Client: My target is phosphoenolpyruvate--glycerone phosphotransferase from Bacillota: MVGIVIVSHSAKVAEGIKEMAMQMSRPEQKIIAAGGMEDGGIGTDAMKIQAAIEAADDGSGVLVLVDLGSAVLSTDVALELVDEELKERVKVADTPILEGAISAAVEASLGSPLDTVVATAEGARKLQKL

The starting design is an 80-residue minibinder: STRAERDAAAAEAVQDRMLDALKDVREAANAGASDGVKDRKLQNYQDAVADFMRSDNPFVRGFADLFGGYVPMLKAQLSQ

Predicted structure:
Amino acid sequence: MVGIVIVSHSAKVAEGIKEMAMQMSRPEQKIIAAGGMEDGGIGTDAMKIQAAIEAADDGSGVLVLVDLGSAVLSTDVALELVDEELKERVKVADTPILEGAISAAVEASLGSPLDTVVATAEGARKLQKL
Amino acid sequence: STRAERDAAAAEAVQDRMLDALKDVREAANAGASDGVKDRKLQNYQDAVADFMRSDNPFVRGFADLFGGYVPMLKAQLSQ
């Protein structure tokens, strides 16, 4: 089952997005919040992201969702810290973090492979609410 | 049982029902099913939402509302 990692500059935002995505997924779905600095401040932490990626993978791969700015950069740093085999099974979705995380969790819960989970998550860019 | 245990059981029931209905929609889309089959699967999903929205349990209704909010995403996926 594809694991999901939520990277935000705010630990509270990452936890809140995790909470919402879990409501639309099966209980065994791994969704890990990796937001904020290790000291609790606003920012991103590459070692925290690395640990989340390693914890989220069961061999099926990991999708990472990011908020703004340096969240992408910190995720790239984390990918250099994981094993090369795991790095090959990690994708970063280019999508709004909340809607993308919900879509990803739904798709991953259905047992879909990583590339399908990525495509579904990125489809959230086209969501019209009005 | 505790309130937390009852809420977890209610959440799991909504999740199982709704994800099974969602899987039917995704399978119809992936199989290239006719518009009639795809519409019927989507209607089954929406009917399940409506059923849960009639619950006396506000926890169940909150979950159902979230799954109902996913309908625009499913429609977009069916258009691909």

Where does it sit?

Consultant: Its first and third helices cover a mostly helical site. On helix 1, Gln15 hydrogen-bonds to the target's backbone, while Leu19 and Leu22 make packing contacts. Asp16 and Asp20 form salt bridges with target Arg26, and the binder's own Arg26 pairs with target Glu107. On helix 3, Phe63, Leu66, Phe67 and Tyr70 gather around target Gln23 and Met24, and Met73 meets target Ala124 and Leu127.

All structures and outcomes here are computed, and none is confirmed by experiment. Each variant is compared with the incumbent, the best design so far.

Client: What does changing the binder's arginine 26 to tyrosine do?

Consultant: It is predicted to be harmful. Arginine forms a salt bridge with target Glu107, which neutral tyrosine cannot do. The lost charge is a plausible cause, though the variant has no reliable modelled placement to inspect.

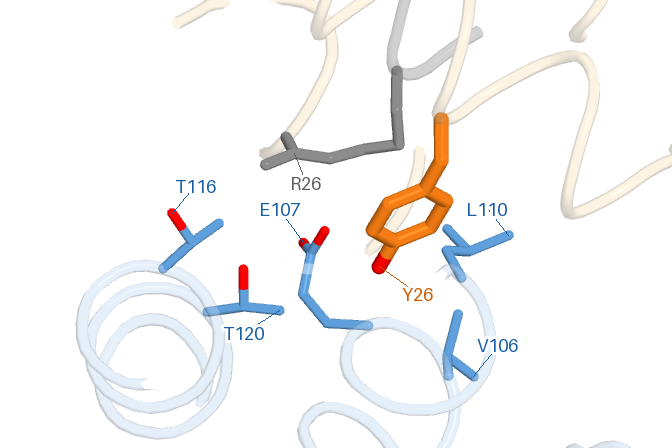
Arginine 26 to tyrosine, with the old side chain gray, the new one orange, and target Val106, Glu107, Leu110, Thr116 and Thr120 blue. In every panel, a dashed line is a polar contact in that particular model; the text counts only contacts that most of the models share.

Client: And leucine 19 to glutamine with phenylalanine 67 to tyrosine?

Consultant: The pair is predicted to be harmful. In the incumbent, Leu19 lies along target Met24, Ser25 and Arg26, and Phe67 also touches Met24. Both changes add polar groups around that greasy methionine, which may suit it poorly. The variant's placement is uncertain, and neither change can be singled out.

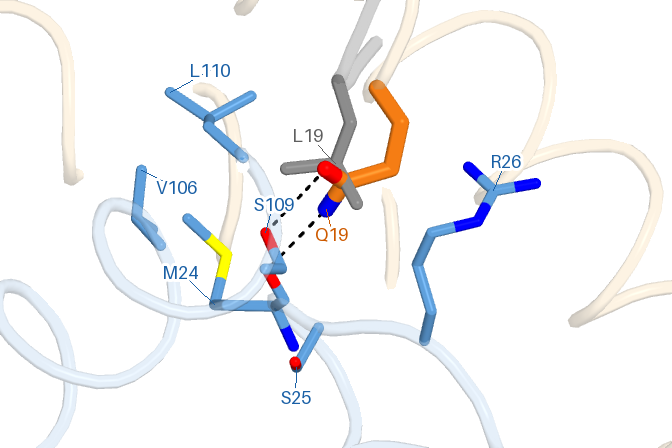
Leucine 19 to glutamine, shown with target Met24, Ser25, Arg26 and Leu110.

Client: What about leucine 66 to valine?

Consultant: This is predicted to be harmless, ranking about level, so the incumbent stays. Leucine touches target Gln23 and Met24, while the shorter valine keeps only Met24. A nonpolar contact with the methionine seems to be enough here.

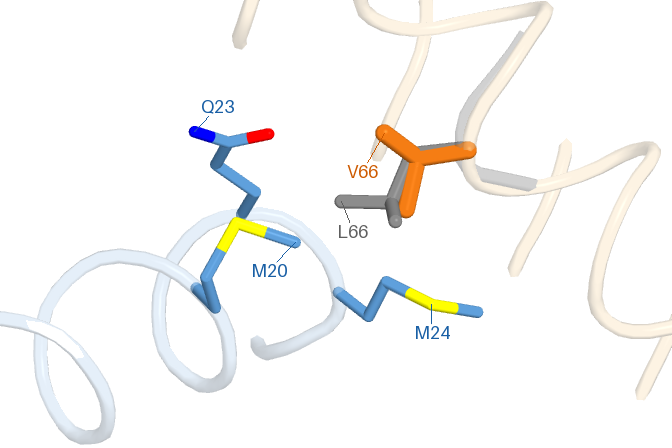
Leucine 66 to valine, beside target Met20, Gln23 and Met24.

Client: Glutamine 15 to valine, together with arginine 26 to asparagine?

Consultant: That combination is predicted to be very harmful. Gln15 hydrogen-bonds to the backbone of target Met22, Gln23 and Ser25, which valine's side chain cannot do, and asparagine offers target Glu107 no charge. No dependable complex emerges. Losing both polar anchors may explain the drop, but their shares are unknown.

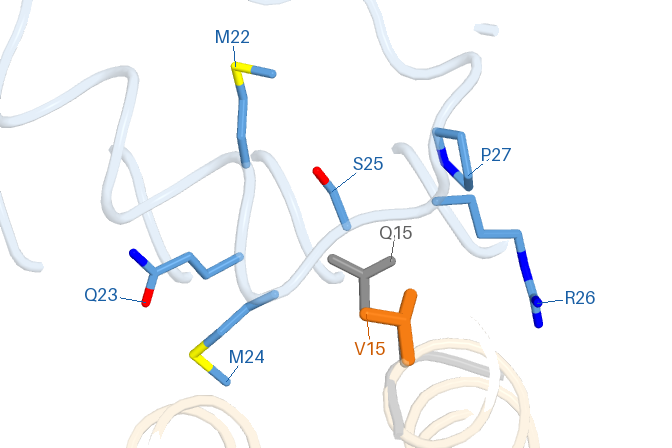
Glutamine 15 to valine, laid onto the incumbent's pose near target Met22, Gln23 and Ser25.

Client: How does alanine 76 to leucine fare?

Consultant: It is predicted to be helpful, and this variant becomes the incumbent. Ala76, near the end of helix 3, has no consistent contact with the target, whereas leucine reaches target Lys126 and Leu127. It probably extends the nonpolar interface, since even lysine offers a hydrocarbon stem to rest against.

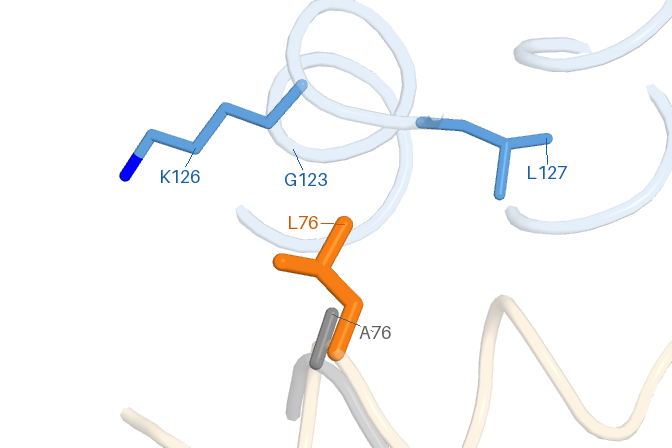
Alanine 76 to leucine, with target Gly123, Lys126 and Leu127.

Client: What happens with the binder's arginine 26 to aspartate?

Consultant: The change is predicted to be harmful. Both side chains touch target Leu110, but aspartate replaces the salt bridge to target Glu107 with a nearby negative charge. Attraction likely gives way to repulsion.

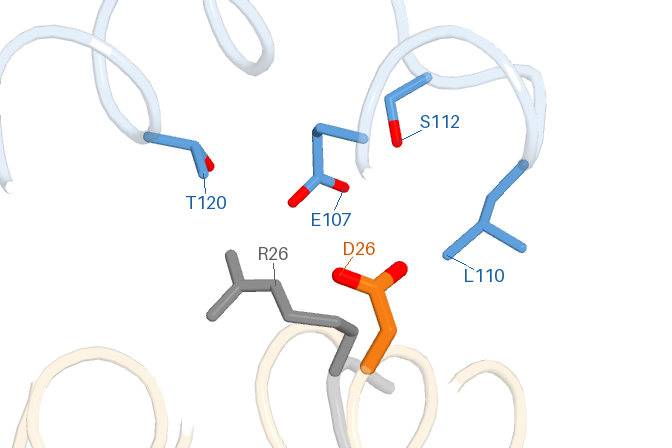
Arginine 26 to aspartate, with target Glu107, Leu110, Ser112 and Thr120.

Client: And leucine 66 to glutamate?

Consultant: It is predicted to be severely harmful. Leu66 rests on target Gln23 and Met24, and with glutamate the binder cannot be placed with confidence. Since valine is tolerated, the likely problem is the cost of burying a charge against methionine.

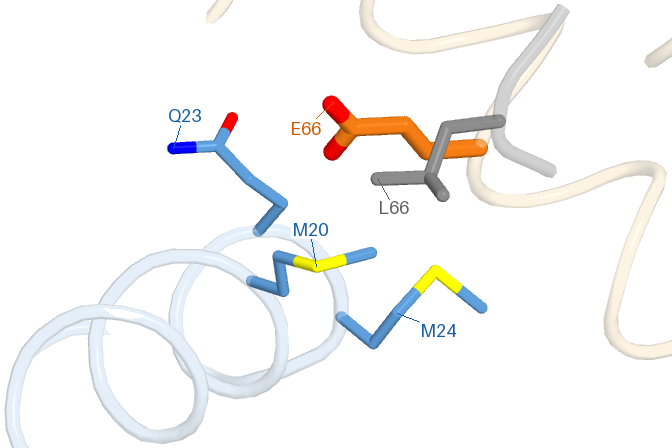
Leucine 66 to glutamate, beside target Met20, Gln23 and Met24.

Client: What about tyrosine 70 to glutamine?

Consultant: This one is predicted to be very harmful. The ring of Tyr70 spans target Met24, Ile102, Ser103 and Val106, linking separate stretches of the site. The variant has no trustworthy placement, but a flexible, polar glutamine presumably cannot replace that broad surface.

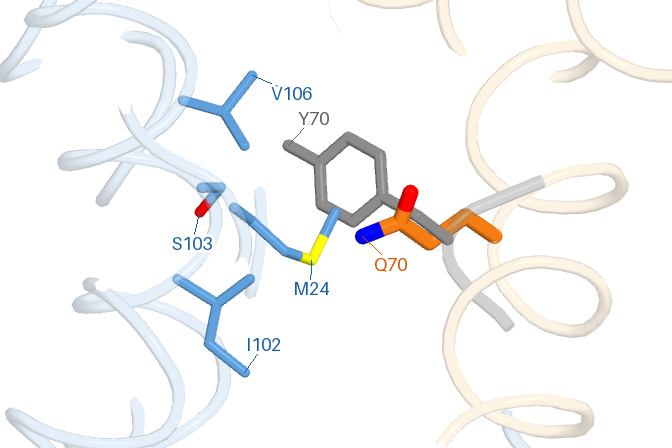
Tyrosine 70 to glutamine, laid onto the incumbent's pose among target Met24, Ile102, Ser103 and Val106.

Client: Suppose the binder has arginine 26 to leucine and phenylalanine 67 to tryptophan.

Consultant: Together they are predicted to be harmful. Leu26 still touches target Leu110 and Trp67 still touches target Met24, but the salt bridge is gone. New hydrogen bonds, from binder Gln15 to the backbone of target Ser25 and from binder Gln77 to target Glu107, do not rescue the variant. The missing charge fits the other results at position 26, although tryptophan's bulk may contribute.

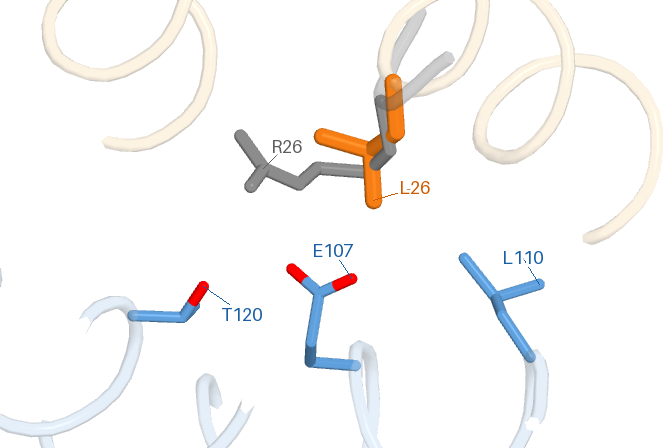
Arginine 26 to leucine, with target Glu107, Leu110 and Thr120.

Client: How about leucine 19 to tryptophan?

Consultant: It is predicted to be harmless, with no real gain, so leucine stays. Tryptophan keeps the contacts with target Met24, Ser25 and Arg26 and adds Val106, Ser109 and Leu110. Binder Gln15 gains a hydrogen bond to target Gln23, but binder Asp20 loses its salt bridge to target Arg26. These effects may cancel.

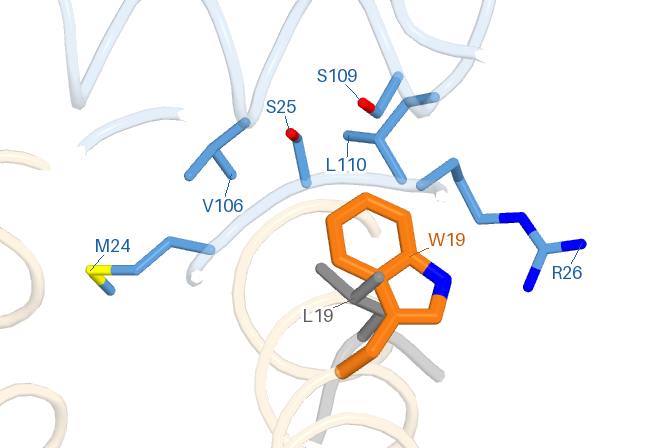
Leucine 19 to tryptophan, among target Met24, Ser25, Arg26, Val106, Ser109 and Leu110.

Client: And leucine 22 to alanine?

Consultant: The change is predicted to be helpful, and it joins Leu76 in the incumbent. Leu22 rests against target Val106, while alanine only grazes target Leu110. Meanwhile binder Leu19, a helical turn away, gains contact with target Val106, Ser109 and Leu110. Removing bulk may let helix 1 settle more comfortably.

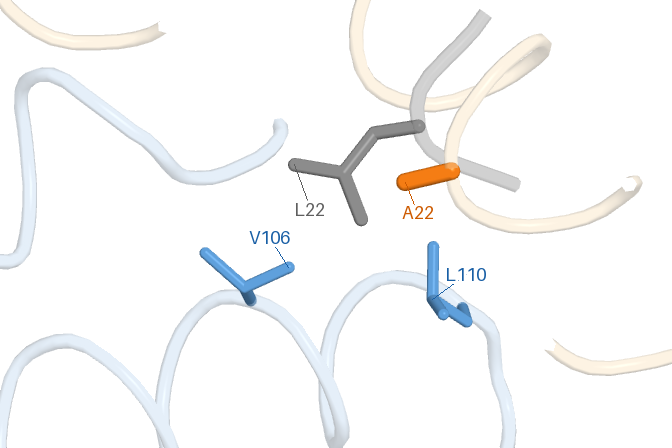
Leucine 22 to alanine, beside target Val106 and Leu110.

Client: What of leucine 66 to alanine with phenylalanine 67 to valine?

Consultant: That pair is predicted to be highly harmful. Both original side chains cover target Met24, and shrinking them leaves no convincing docked arrangement. Too little nonpolar surface probably remains there, though the loss cannot be assigned to either change alone.

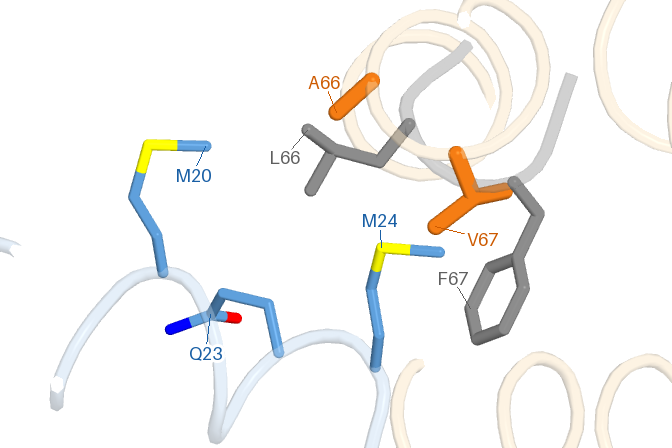
Leucine 66 to alanine and phenylalanine 67 to valine, laid onto the incumbent's pose near target Met20, Gln23 and Met24.

Client: Alanine 11 to valine, plus glutamine 77 to isoleucine?

Consultant: The combination is predicted to be helpful, and both changes enter the incumbent. Position 11 on helix 1 makes no lasting target contact either way, and position 77 on helix 3 just brushes target Glu107 and Thr120 before and after.

Elsewhere, binder Leu19 gains target Met24 but loses Val106 and Ser109. Binder Ala22 and Met73 gain target Leu110 and Thr120, respectively, and binder Pro72 loses target Leu127. These contacts do not clearly explain the improvement, and neither change can take the credit alone.

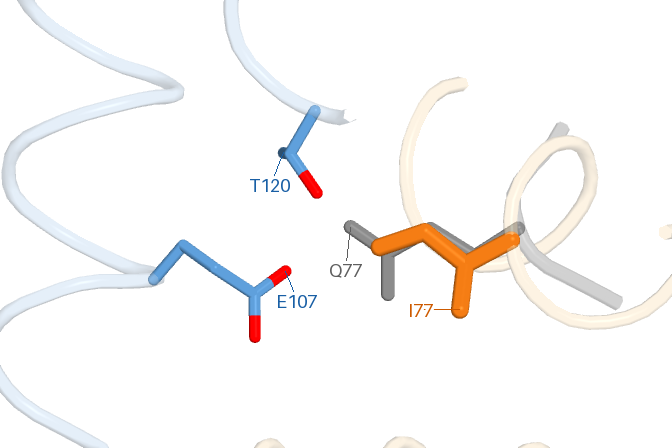
Glutamine 77 to isoleucine, with target Glu107 and Thr120.

Client: What does tyrosine 70 to phenylalanine do?

Consultant: It is predicted to be harmless, making little difference, and the incumbent keeps tyrosine. Either ring sits against target Met24, Ser103 and Val106. Taken with the glutamine result, this suggests that the ring matters and the hydroxyl is dispensable.

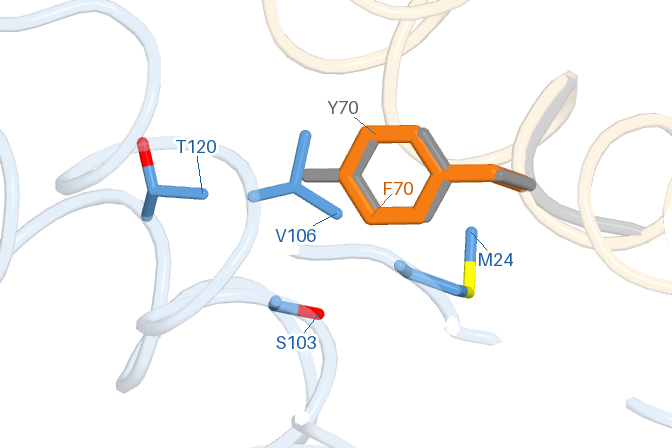
Tyrosine 70 to phenylalanine, among target Met24, Ser103, Val106 and Thr120.

Client: And alanine 22 to leucine?

Consultant: Restoring leucine is predicted to be very harmful. It trades alanine's contact with target Leu110 for one with Val106, and binder Met73 loses touch with target Ala124. The larger side chain may shift how the whole binder sits. Both directions of this swap favor alanine.

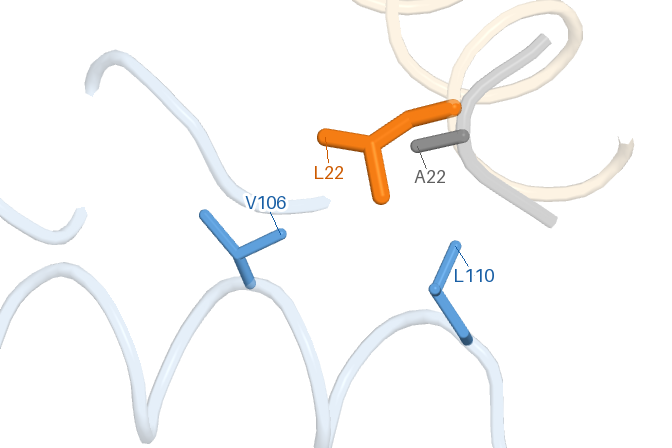
Alanine 22 to leucine, beside target Val106 and Leu110.

Client: How does methionine 73 to glutamine fare?

Consultant: This change is predicted to be harmless, roughly a tie, so methionine stays. Met73 lies against target Thr120, Ala124 and Leu127. Glutamine gives up Ala124 but touches target Ser103 and hydrogen-bonds to it, which may offset the lost packing.

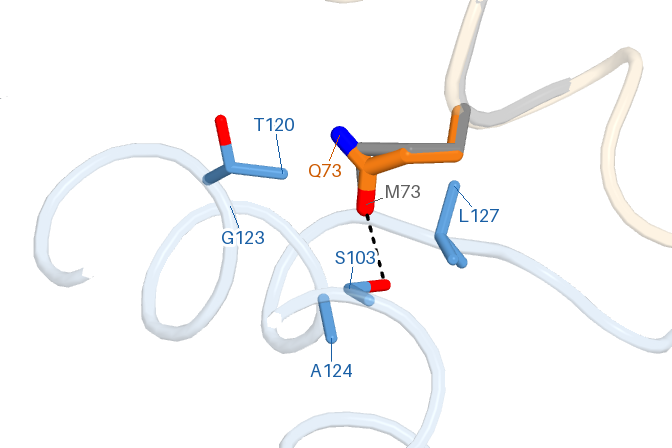
Methionine 73 to glutamine, with target Ser103, Thr120, Ala124 and Leu127.

Client: Which design is best overall?

Consultant: The one combining alanine 11 to valine, leucine 22 to alanine, alanine 76 to leucine and glutamine 77 to isoleucine. It ranks far above the start, and its interface is predicted with confidence.

Its sequence is: STRAERDAAAVEAVQDRMLDAAKDVREAANAGASDGVKDRKLQNYQDAVADFMRSDNPFVRGFADLFGGYVPMLKLILSQ

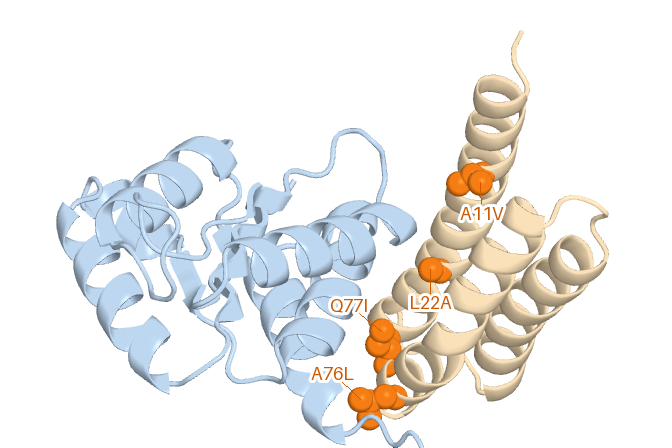
The whole final complex, with the target pale blue, the binder pale orange and side chains that differ from the start as orange spheres.

Client: So what does this target want from a binder?

Consultant: The predictions favor a nonpolar cover over target Met24, built from binder positions 19, 66, 67 and 70. That means leucine or tryptophan at 19, leucine or valine at 66, and tyrosine or phenylalanine at 70. Phe67 is the safest choice, though its replacements appear only in pairs.

Around that core, they favor binder Arg26 facing target Glu107. The best design also keeps Gln15 bonded to the target's backbone and Asp20 paired with target Arg26, although no variant isolates either. A small alanine is preferred at binder position 22, and a leucine at 76 to reach target Lys126. Position 73 accepts methionine or glutamine, while Val11 and Ile77 are supported only together.

In the binder, the predictions argue against losing the positive charge at 26, placing leucine at 22, putting glutamate at 66 or glutamine at 70, making 19 and 67 more polar together, and shrinking 66 and 67 at once.